A phenylalanine, set in a loop between an arginine and a histidine, is the most distinctive residue of this site on a bacterial blue (type 1) copper domain-containing protein. The binder is a nanobody of 124 residues. Every structure and every effect on binding described here is a computed prediction, not a measurement.

Target sequence: MNISAADDSFSPRTITIAKGSTVTWTNTGAMQHTVTADGGSFDTGLSPGANFSRTFTTAGTYPYYCRFHGAPGGVGMSGVITVMP

Starting nanobody: QVQLQESGGGLVQAGGSLRLSCATSTHISSLKFMAWFRQAPGKEREFVAVLDVDLDITDYANSVKNRFTISRDNAKNTVYLQMNSLKPEDTAVYYCAALYLRYGGRSSRLYYNWGQGTQVTVSS

This is the structural model for those sequences.
């Protein structure tokens, strides 16, 4: 499952995946980003052209944001990963 | 609250270089973002560069990308702005700022800890 981190947005902003699925973020823009979970379970830089992958094994809702362009709680550059039961 | 003091400003010809310094009253590791903003007369303060202290990564305004570099020296509690290939439009008062929040590093509205500023004047 692929998410594009462009300047000021994650696309798709919301996704729903099965347990054990891997999500890959790719920075397709020109700015520095991060992929940062609201709850703190991941927090990584994402430079232009770089990617970051994470496998989700636990059902739940994982809101996240870019520390430069967003904030916790769905503000600004942000997204949500929903992992099905 | 952290106290910030900028230095290193001055008059320089277009194409020249300057390095600004920002001395902090605390360990840089106690902060979440360190940033440089600038303000020309009659204009709003604008973002220049930011350092995410925890992740040790940086971001820049498009107008200064590849010409300016933000960096730090933790032992000296000092953040720098290396400014190369200076242009007359870089003329401004440059402000160092610090942010304790883990987010919002590019938003001037979220910064409440500012230095007094240092003047940079680039002549053509």
């Amino acid at each position: 499952m692929n998410i594009s981190a462009a300047d000021d947005s994650f696309s798709p902003r919301t996704i729903t995946i099965a347990k054990g699925s891997t999500v890959t973020w790719t920075n397709t823009g020109a700015m520095q980003h991060t992929v940062t979970a609201d709850g703190g379970s991941f927090d990584t830089g994402l430079s232009p052209g770089a990617n970051f992958s994470r496998t989700f094994t636990t059902a739940g809702t994982y809101p996240y944001y870019c520390r430069f362009h967003g904030a916790p709680g769905g503000v600004g550059m942000s997204g949500v990963i929903t992992v099905m039961p | 609250q952290v106290q910030l003091q900028e230095s290193g400003g001055g008059l320089v010809q277009a194409g020249g270089s300057l390095r600004l310094s920002c001395a902090t009253s605390t360990h840089i590791s106690s902060l979440k973002f360190m940033a440089w903003f600038r303000q020309a007369p009659g204009k709003e303060r604008e973002f220049v560069a930011v350092l995410d202290v925890d992740l040790d990564i940086t971001d820049y305004a498009n107008s200064v990308k590849n010409r300016f570099t933000i960096s730090r020296d933790n032992a000296k509690n000092t953040v720098y702005l290396q400014m190369n290939s200076l242009k007359p439009e870089d003329t401004a008062v440059y402000y160092c700022a610090a942010l304790y929040l883990r987010y919002g590093g590019r938003s001037s509205r979220l910064y409440y800890n500012w230095g007094q500023g240092t003047q940079v004047t680039v002549s053509s």

Numbering is sequential along each chain and follows no antibody scheme. The target's phenylalanine, Phe68, touches the binder's Phe33 in CDR1, Val50, Asp52, Ile57 and Asp59 in CDR2, and Arg106 in CDR3. Next to it, target Arg67 forms salt bridges with binder Asp52 and Asp54. Each mutant alters the baseline, the best design so far, and is compared with it.

Given p.Asp59Ile + p.Arg106Tyr, predicted binding drops. Binder Asp59 hydrogen-bonds to the backbone of target Gln32, while binder Arg106 lies against target Phe68 and His69. Isoleucine cannot make that hydrogen bond, and tyrosine replaces a flexible chain with a rigid ring. Either change may matter, but the mutant has no reliable pose from which to read new contacts.

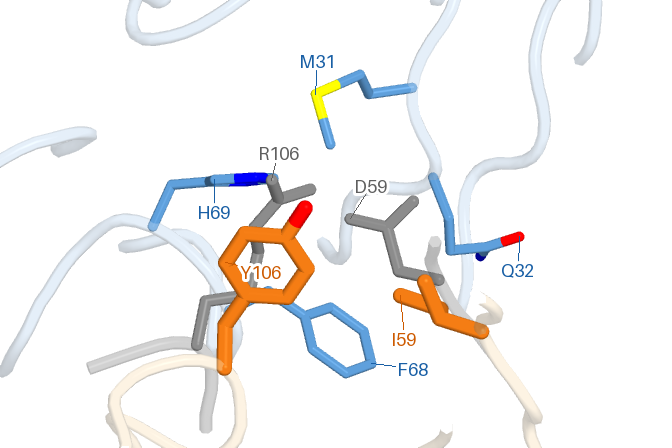
The mutations p.Asp59Ile + p.Arg106Tyr near target Gln32, Phe68 and His69, with old side chains gray, new ones orange and target residues blue. The close-ups each come from a single predicted structure, whose polar contacts are dashed; the description keeps to bonds found in a majority of the models.

The p.Leu55Arg + p.Arg106Leu mutant is expected to lose much affinity, and its placement is uncertain. In CDR2, Leu55 rests on target Thr34 and Asp43. An arginine there might pair with Asp43, but it also brings positive charge toward target Arg67, while leucine at 106 shortens the side chain that meets Phe68.

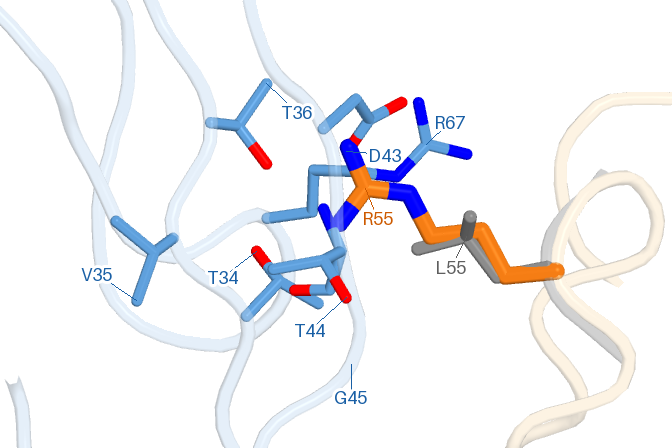
The mutation p.Leu55Arg, laid onto the baseline pose, near target Thr34, Asp43 and Arg67.

The modelled affinity conferred by p.Phe33Leu + p.Tyr103Val trails far behind that of the baseline. Binder Phe33 presses on target Arg67 and Phe68, and Tyr103, in CDR3, covers target Ala71 and Pro72. Flat rings suit the faces of arginine, phenylalanine and proline, so losing both plausibly explains why no clear pose emerges.

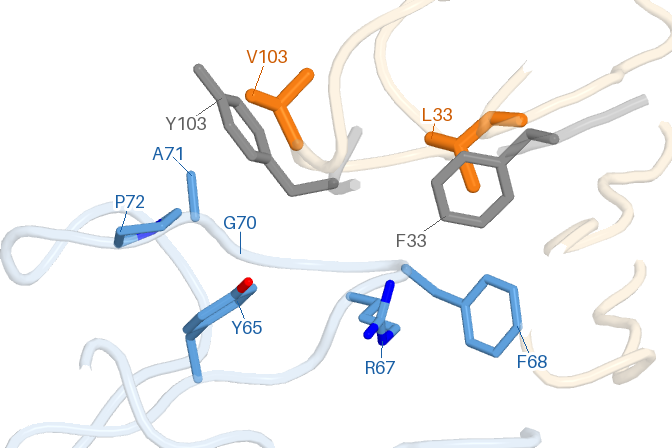
The mutations p.Phe33Leu + p.Tyr103Val beside target Arg67, Phe68, Ala71 and Pro72.

With p.Phe33Leu + p.Tyr103Leu, computed binding falls sharply. Leucine reaches further than valine toward target Ala71 and Pro72, yet the complex remains ill defined. Because both mutants carry leucine at 33, the loss cannot be pinned on position 103.

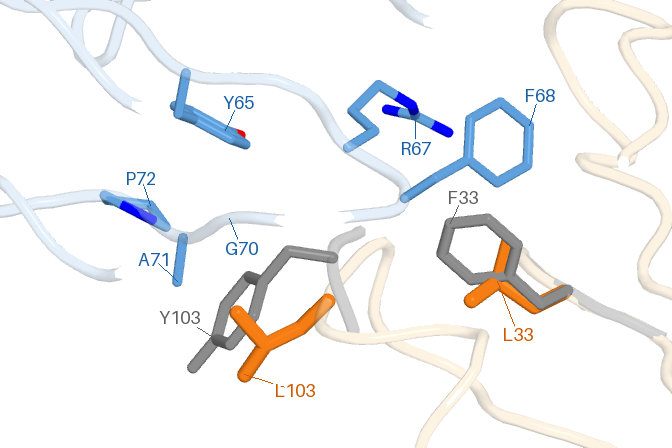
The mutations p.Phe33Leu + p.Tyr103Leu, superposed on the baseline pose, near target Arg67, Phe68 and Pro72.

The p.Ile57Tyr + p.Tyr103Val mutant is predicted to give up a great deal of affinity. Binder Ile57 fits against target Gln32 and Phe68, where a tyrosine may be too bulky. Keeping Phe33 does not save this mutant, though without a dependable pose, crowding at 57 and lost coverage at 103 are both conjecture.

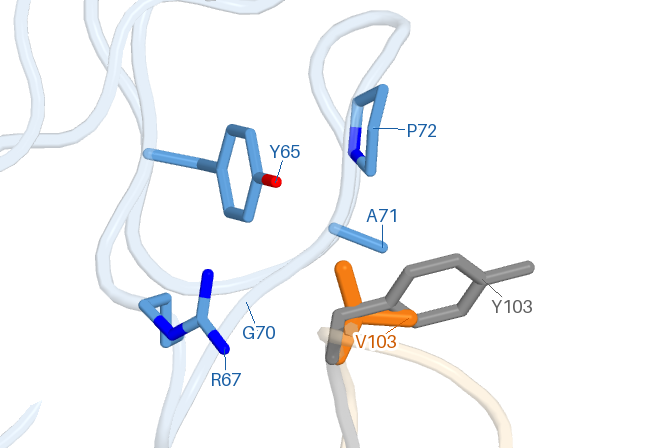
The mutation p.Tyr103Val facing target Tyr65, Ala71 and Pro72.

The affinity predicted for p.Ile57Thr + p.Tyr103Leu lies well below the baseline's. Threonine keeps isoleucine's branching but offers target Phe68 a smaller, more polar surface, and the ring over target Pro72 is again missing. The binder finds no settled position.

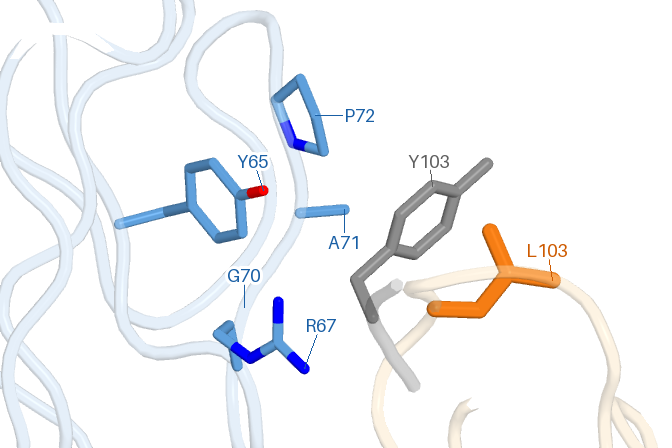
The mutation p.Tyr103Leu, placed on the baseline pose, near target Ala71 and Pro72.

Modelled binding, given p.Phe33Ser + p.Tyr103Ala, drops steeply. These small residues remove most of the bulk that the binder sets against target Arg67, Phe68, Ala71 and Pro72. Lost packing is a likely cause, although the mutant's own arrangement is unresolved.

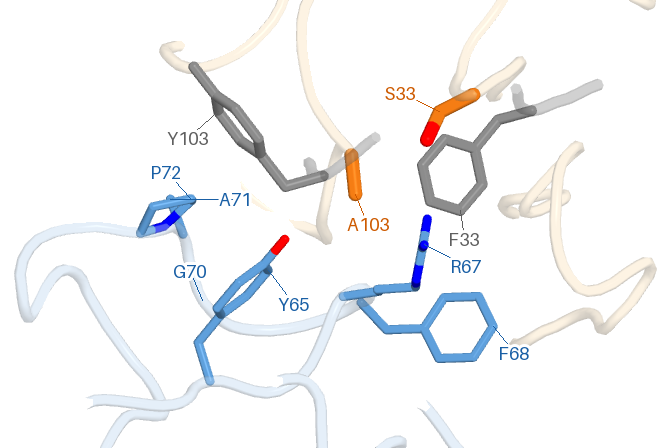
The mutations p.Phe33Ser + p.Tyr103Ala alongside target Arg67, Phe68, Ala71 and Pro72.

The p.Thr58Val + p.Gly105Asp mutant is expected to bind far more weakly and has no trustworthy pose. Binder Thr58 only grazes target Gln32, as Gly105 does target Arg67 and Phe68, so these contacts explain little. Glycine may permit a CDR3 backbone shape that aspartate disfavors.

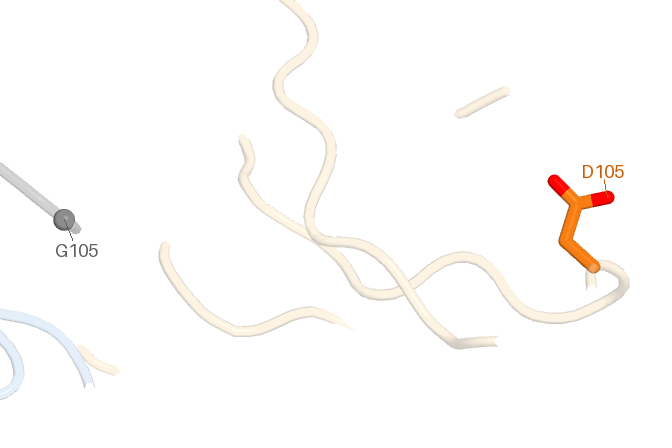
The mutation p.Gly105Asp on the baseline pose, with no target residue close enough to be drawn.

The computed affinity of p.Phe33Leu + p.Arg102Gly falls far short of the baseline's. Arg102, in CDR3, forms a salt bridge with target Asp43 but also sits near the like charge of target Arg67. Glycine removes both attraction and repulsion and may loosen the loop. With the Phe33 ring also gone and the pose in doubt, the effects cannot be separated.

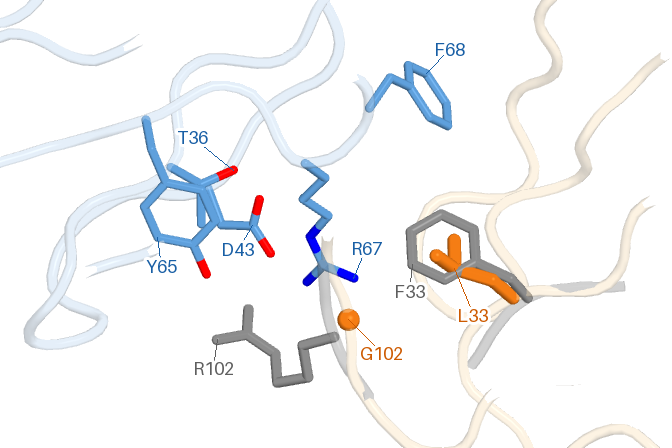
The mutations p.Phe33Leu + p.Arg102Gly near target Asp43, Arg67 and Phe68.

Given p.Ile57Met + p.Tyr103Trp, binding is predicted to decline. Methionine stays hydrophobic beside target Phe68, and tryptophan keeps a ring for target Ala71 and Pro72. The loss is milder than with the smaller residues at 103, hinting that an aromatic surface helps, but the partner mutations differ and the docking is still uncertain.

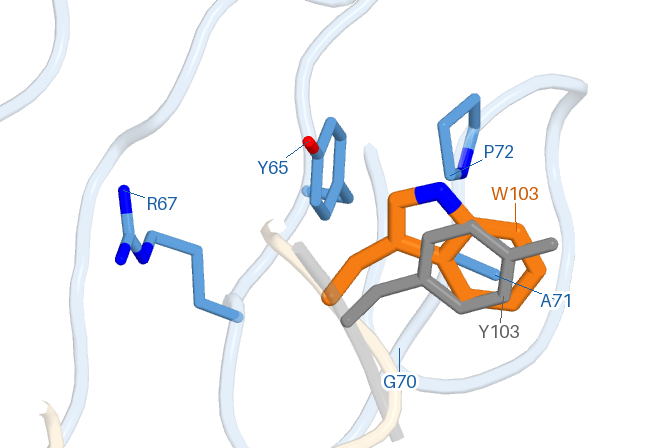
The mutation p.Tyr103Trp next to target Tyr65, Ala71 and Pro72.

The p.Leu55Val + p.Asp59Tyr mutant loses heavily in modelled affinity. Valine shortens the binder's reach toward target Thr34 and Asp43, while tyrosine puts a large ring where a small carboxylate meets the backbone of target Gln32. No convincing complex results, and both replacements of Asp59 are consistent with a need for that hydrogen bond.

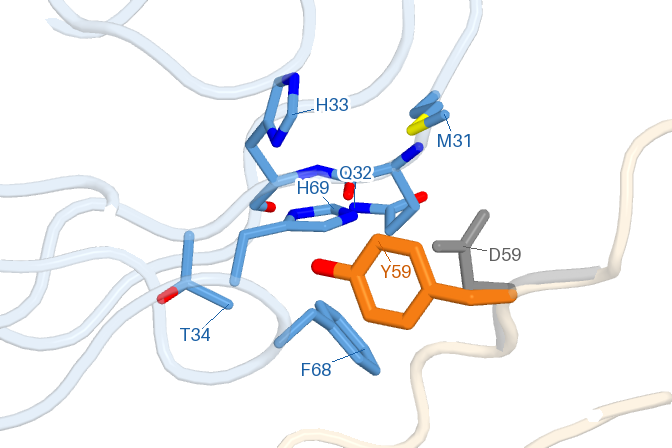
The mutation p.Asp59Tyr, overlaid on the baseline pose, near target Met31, Gln32 and Phe68.

The expected affinity of p.Asp52Lys + p.Asp54Asn is much lower than the baseline's. Both binder aspartates pair with target Arg67. Asparagine neutralizes one charge and lysine reverses the other, which probably turns attraction into repulsion, though no firm pose is available to show it.

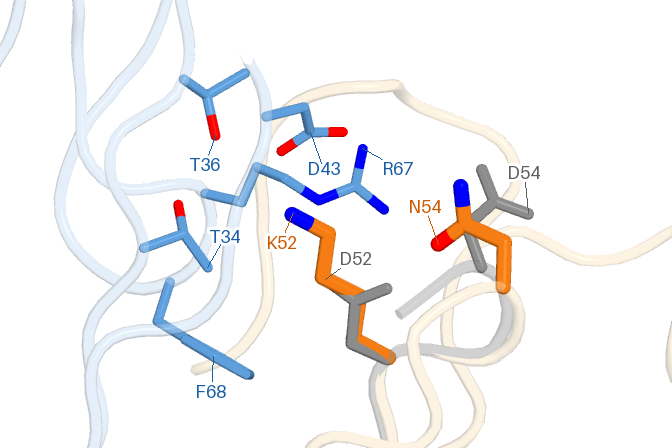
The mutations p.Asp52Lys + p.Asp54Asn, set on the baseline pose, around target Arg67 and Phe68.

With p.Phe33Asn + p.Val50Ile, predicted binding drops. Both binder positions contact target Phe68, and asparagine leaves a small polar group in place of a ring. The larger isoleucine might refill some of that space, but the binder's orientation is too uncertain to tell.

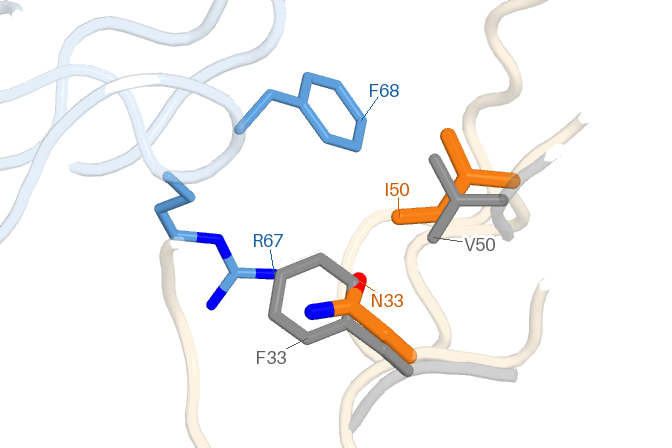
The mutations p.Phe33Asn + p.Val50Ile beside target Arg67 and Phe68.

The p.Ile57Leu + p.Gly104Trp mutant is predicted to gain affinity, and both mutations pass into the baseline. Leu57 keeps isoleucine's contacts with target Gln32 and Phe68. In CDR3, Gly104 offers only a backbone hydrogen bond to target Arg67. Trp104 retains it, adds one to the backbone of Gly70, and spreads over His69, Gly70, Ala71, Val75 and Gly76, a stretch whose small residues leave room for a broad ring. Binder Gly105 and Arg106 also gain backbone hydrogen bonds with target Phe68, and binder Arg102 gains a hydrogen bond to target Tyr65. The contacts point to tryptophan as the main contributor, although it is not tested alone.

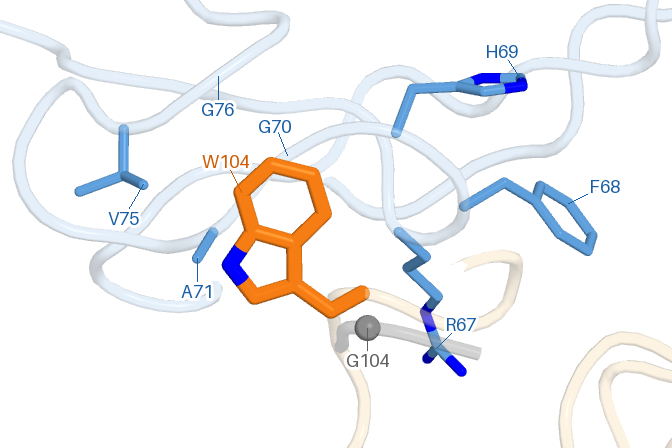
The mutation p.Gly104Trp among target Arg67, His69, Gly70, Ala71, Val75 and Gly76.

The modelled affinity conferred by p.Arg102Asp + p.Leu110Gly trails that of the new baseline by a wide margin, with no assured pose. Aspartate gives up the salt bridge to target Asp43 but removes the like charge beside target Arg67. Binder Leu110 makes no lasting contact with the target, so any harm from glycine is probably indirect, perhaps through the shape of CDR3.

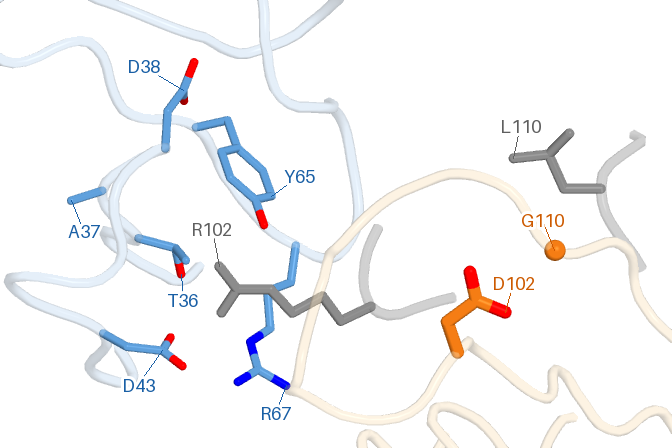
The mutations p.Arg102Asp + p.Leu110Gly, laid onto the baseline pose, with target Asp43, Tyr65 and Arg67.

Computed binding, given p.Leu57Tyr + p.Arg102Glu, drops greatly. As before, tyrosine may crowd target Gln32 and Phe68. Glutamate reverses the charge at binder position 102 and could reach toward the negative charge of target Asp43. The complex is too poorly defined to choose between these explanations.

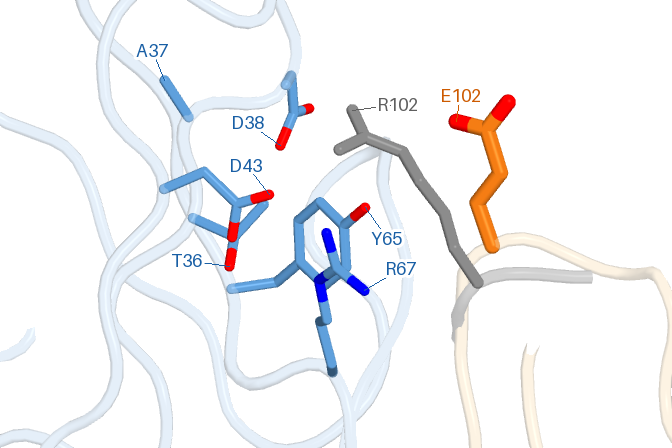
The mutation p.Arg102Glu, superposed on the baseline pose, near target Asp43, Tyr65 and Arg67.

The p.Arg102Asp + p.Ser108Glu mutant is expected to gain substantial affinity, and it becomes the baseline. Binder Asp102 keeps the hydrogen bond to target Tyr65 while shedding both the salt bridge with Asp43 and the repulsion from Arg67. Binder position 108 has no persistent target contact as either serine or glutamate. Relief of repulsion may contribute, but the same aspartate fares badly alongside p.Leu110Gly. The partner mutation therefore matters: Gly110 may be harmful, Glu108 helpful, or both, and the contacts do not settle which.

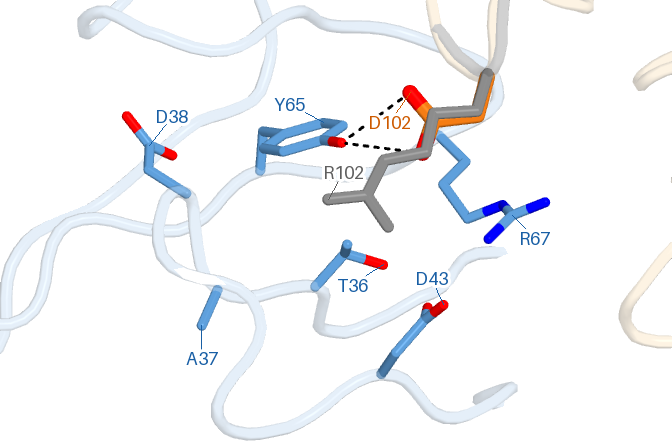
The mutation p.Arg102Asp near target Asp43, Tyr65 and Arg67.

The best design overall thus carries p.Ile57Leu + p.Arg102Asp + p.Gly104Trp + p.Ser108Glu. It is predicted to bind far better than the starting nanobody, with a confidently modelled interface.

Final nanobody: QVQLQESGGGLVQAGGSLRLSCATSTHISSLKFMAWFRQAPGKEREFVAVLDVDLDLTDYANSVKNRFTISRDNAKNTVYLQMNSLKPEDTAVYYCAALYLDYWGRSERLYYNWGQGTQVTVSS

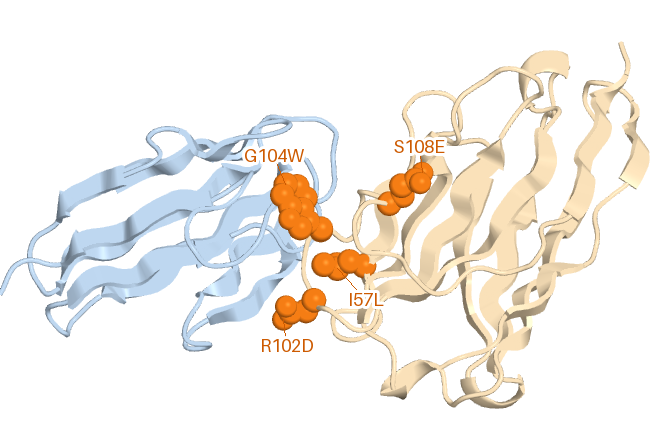
The whole final complex, with the target pale blue, the binder pale orange and the side chains that differ from the start as orange spheres.

Since every mutant combines mutations, the preferences of single positions remain inferences. The predictions favor a binder that surrounds target Phe68 with an aromatic ring at 33 and modest aliphatic side chains at 50 and 57, and that meets target Arg67 with aspartates at 52 and 54. Leu55 covers target Thr34 and Asp43, while binder Asp59 and Lys65 hydrogen-bond to the backbone of target Gln32 and Ala30, respectively. In CDR3, they favor Tyr103 over target Pro72, Trp104 across the loop from His69 to Gly76, and Gly105 and Arg106 with their backbones bonded to that of target Phe68. Asp102, hydrogen-bonded to target Tyr65, is favored in the company of Glu108 and Leu110, and the salt bridge to target Asp43 appears dispensable. The changes to avoid, on these predictions, are removing the rings at 33 or 103, placing tyrosine at 57, replacing Asp59 with a hydrophobic residue, adding positive charge near target Arg67, and assuming that a CDR3 residue is free to change because it hardly touches the target.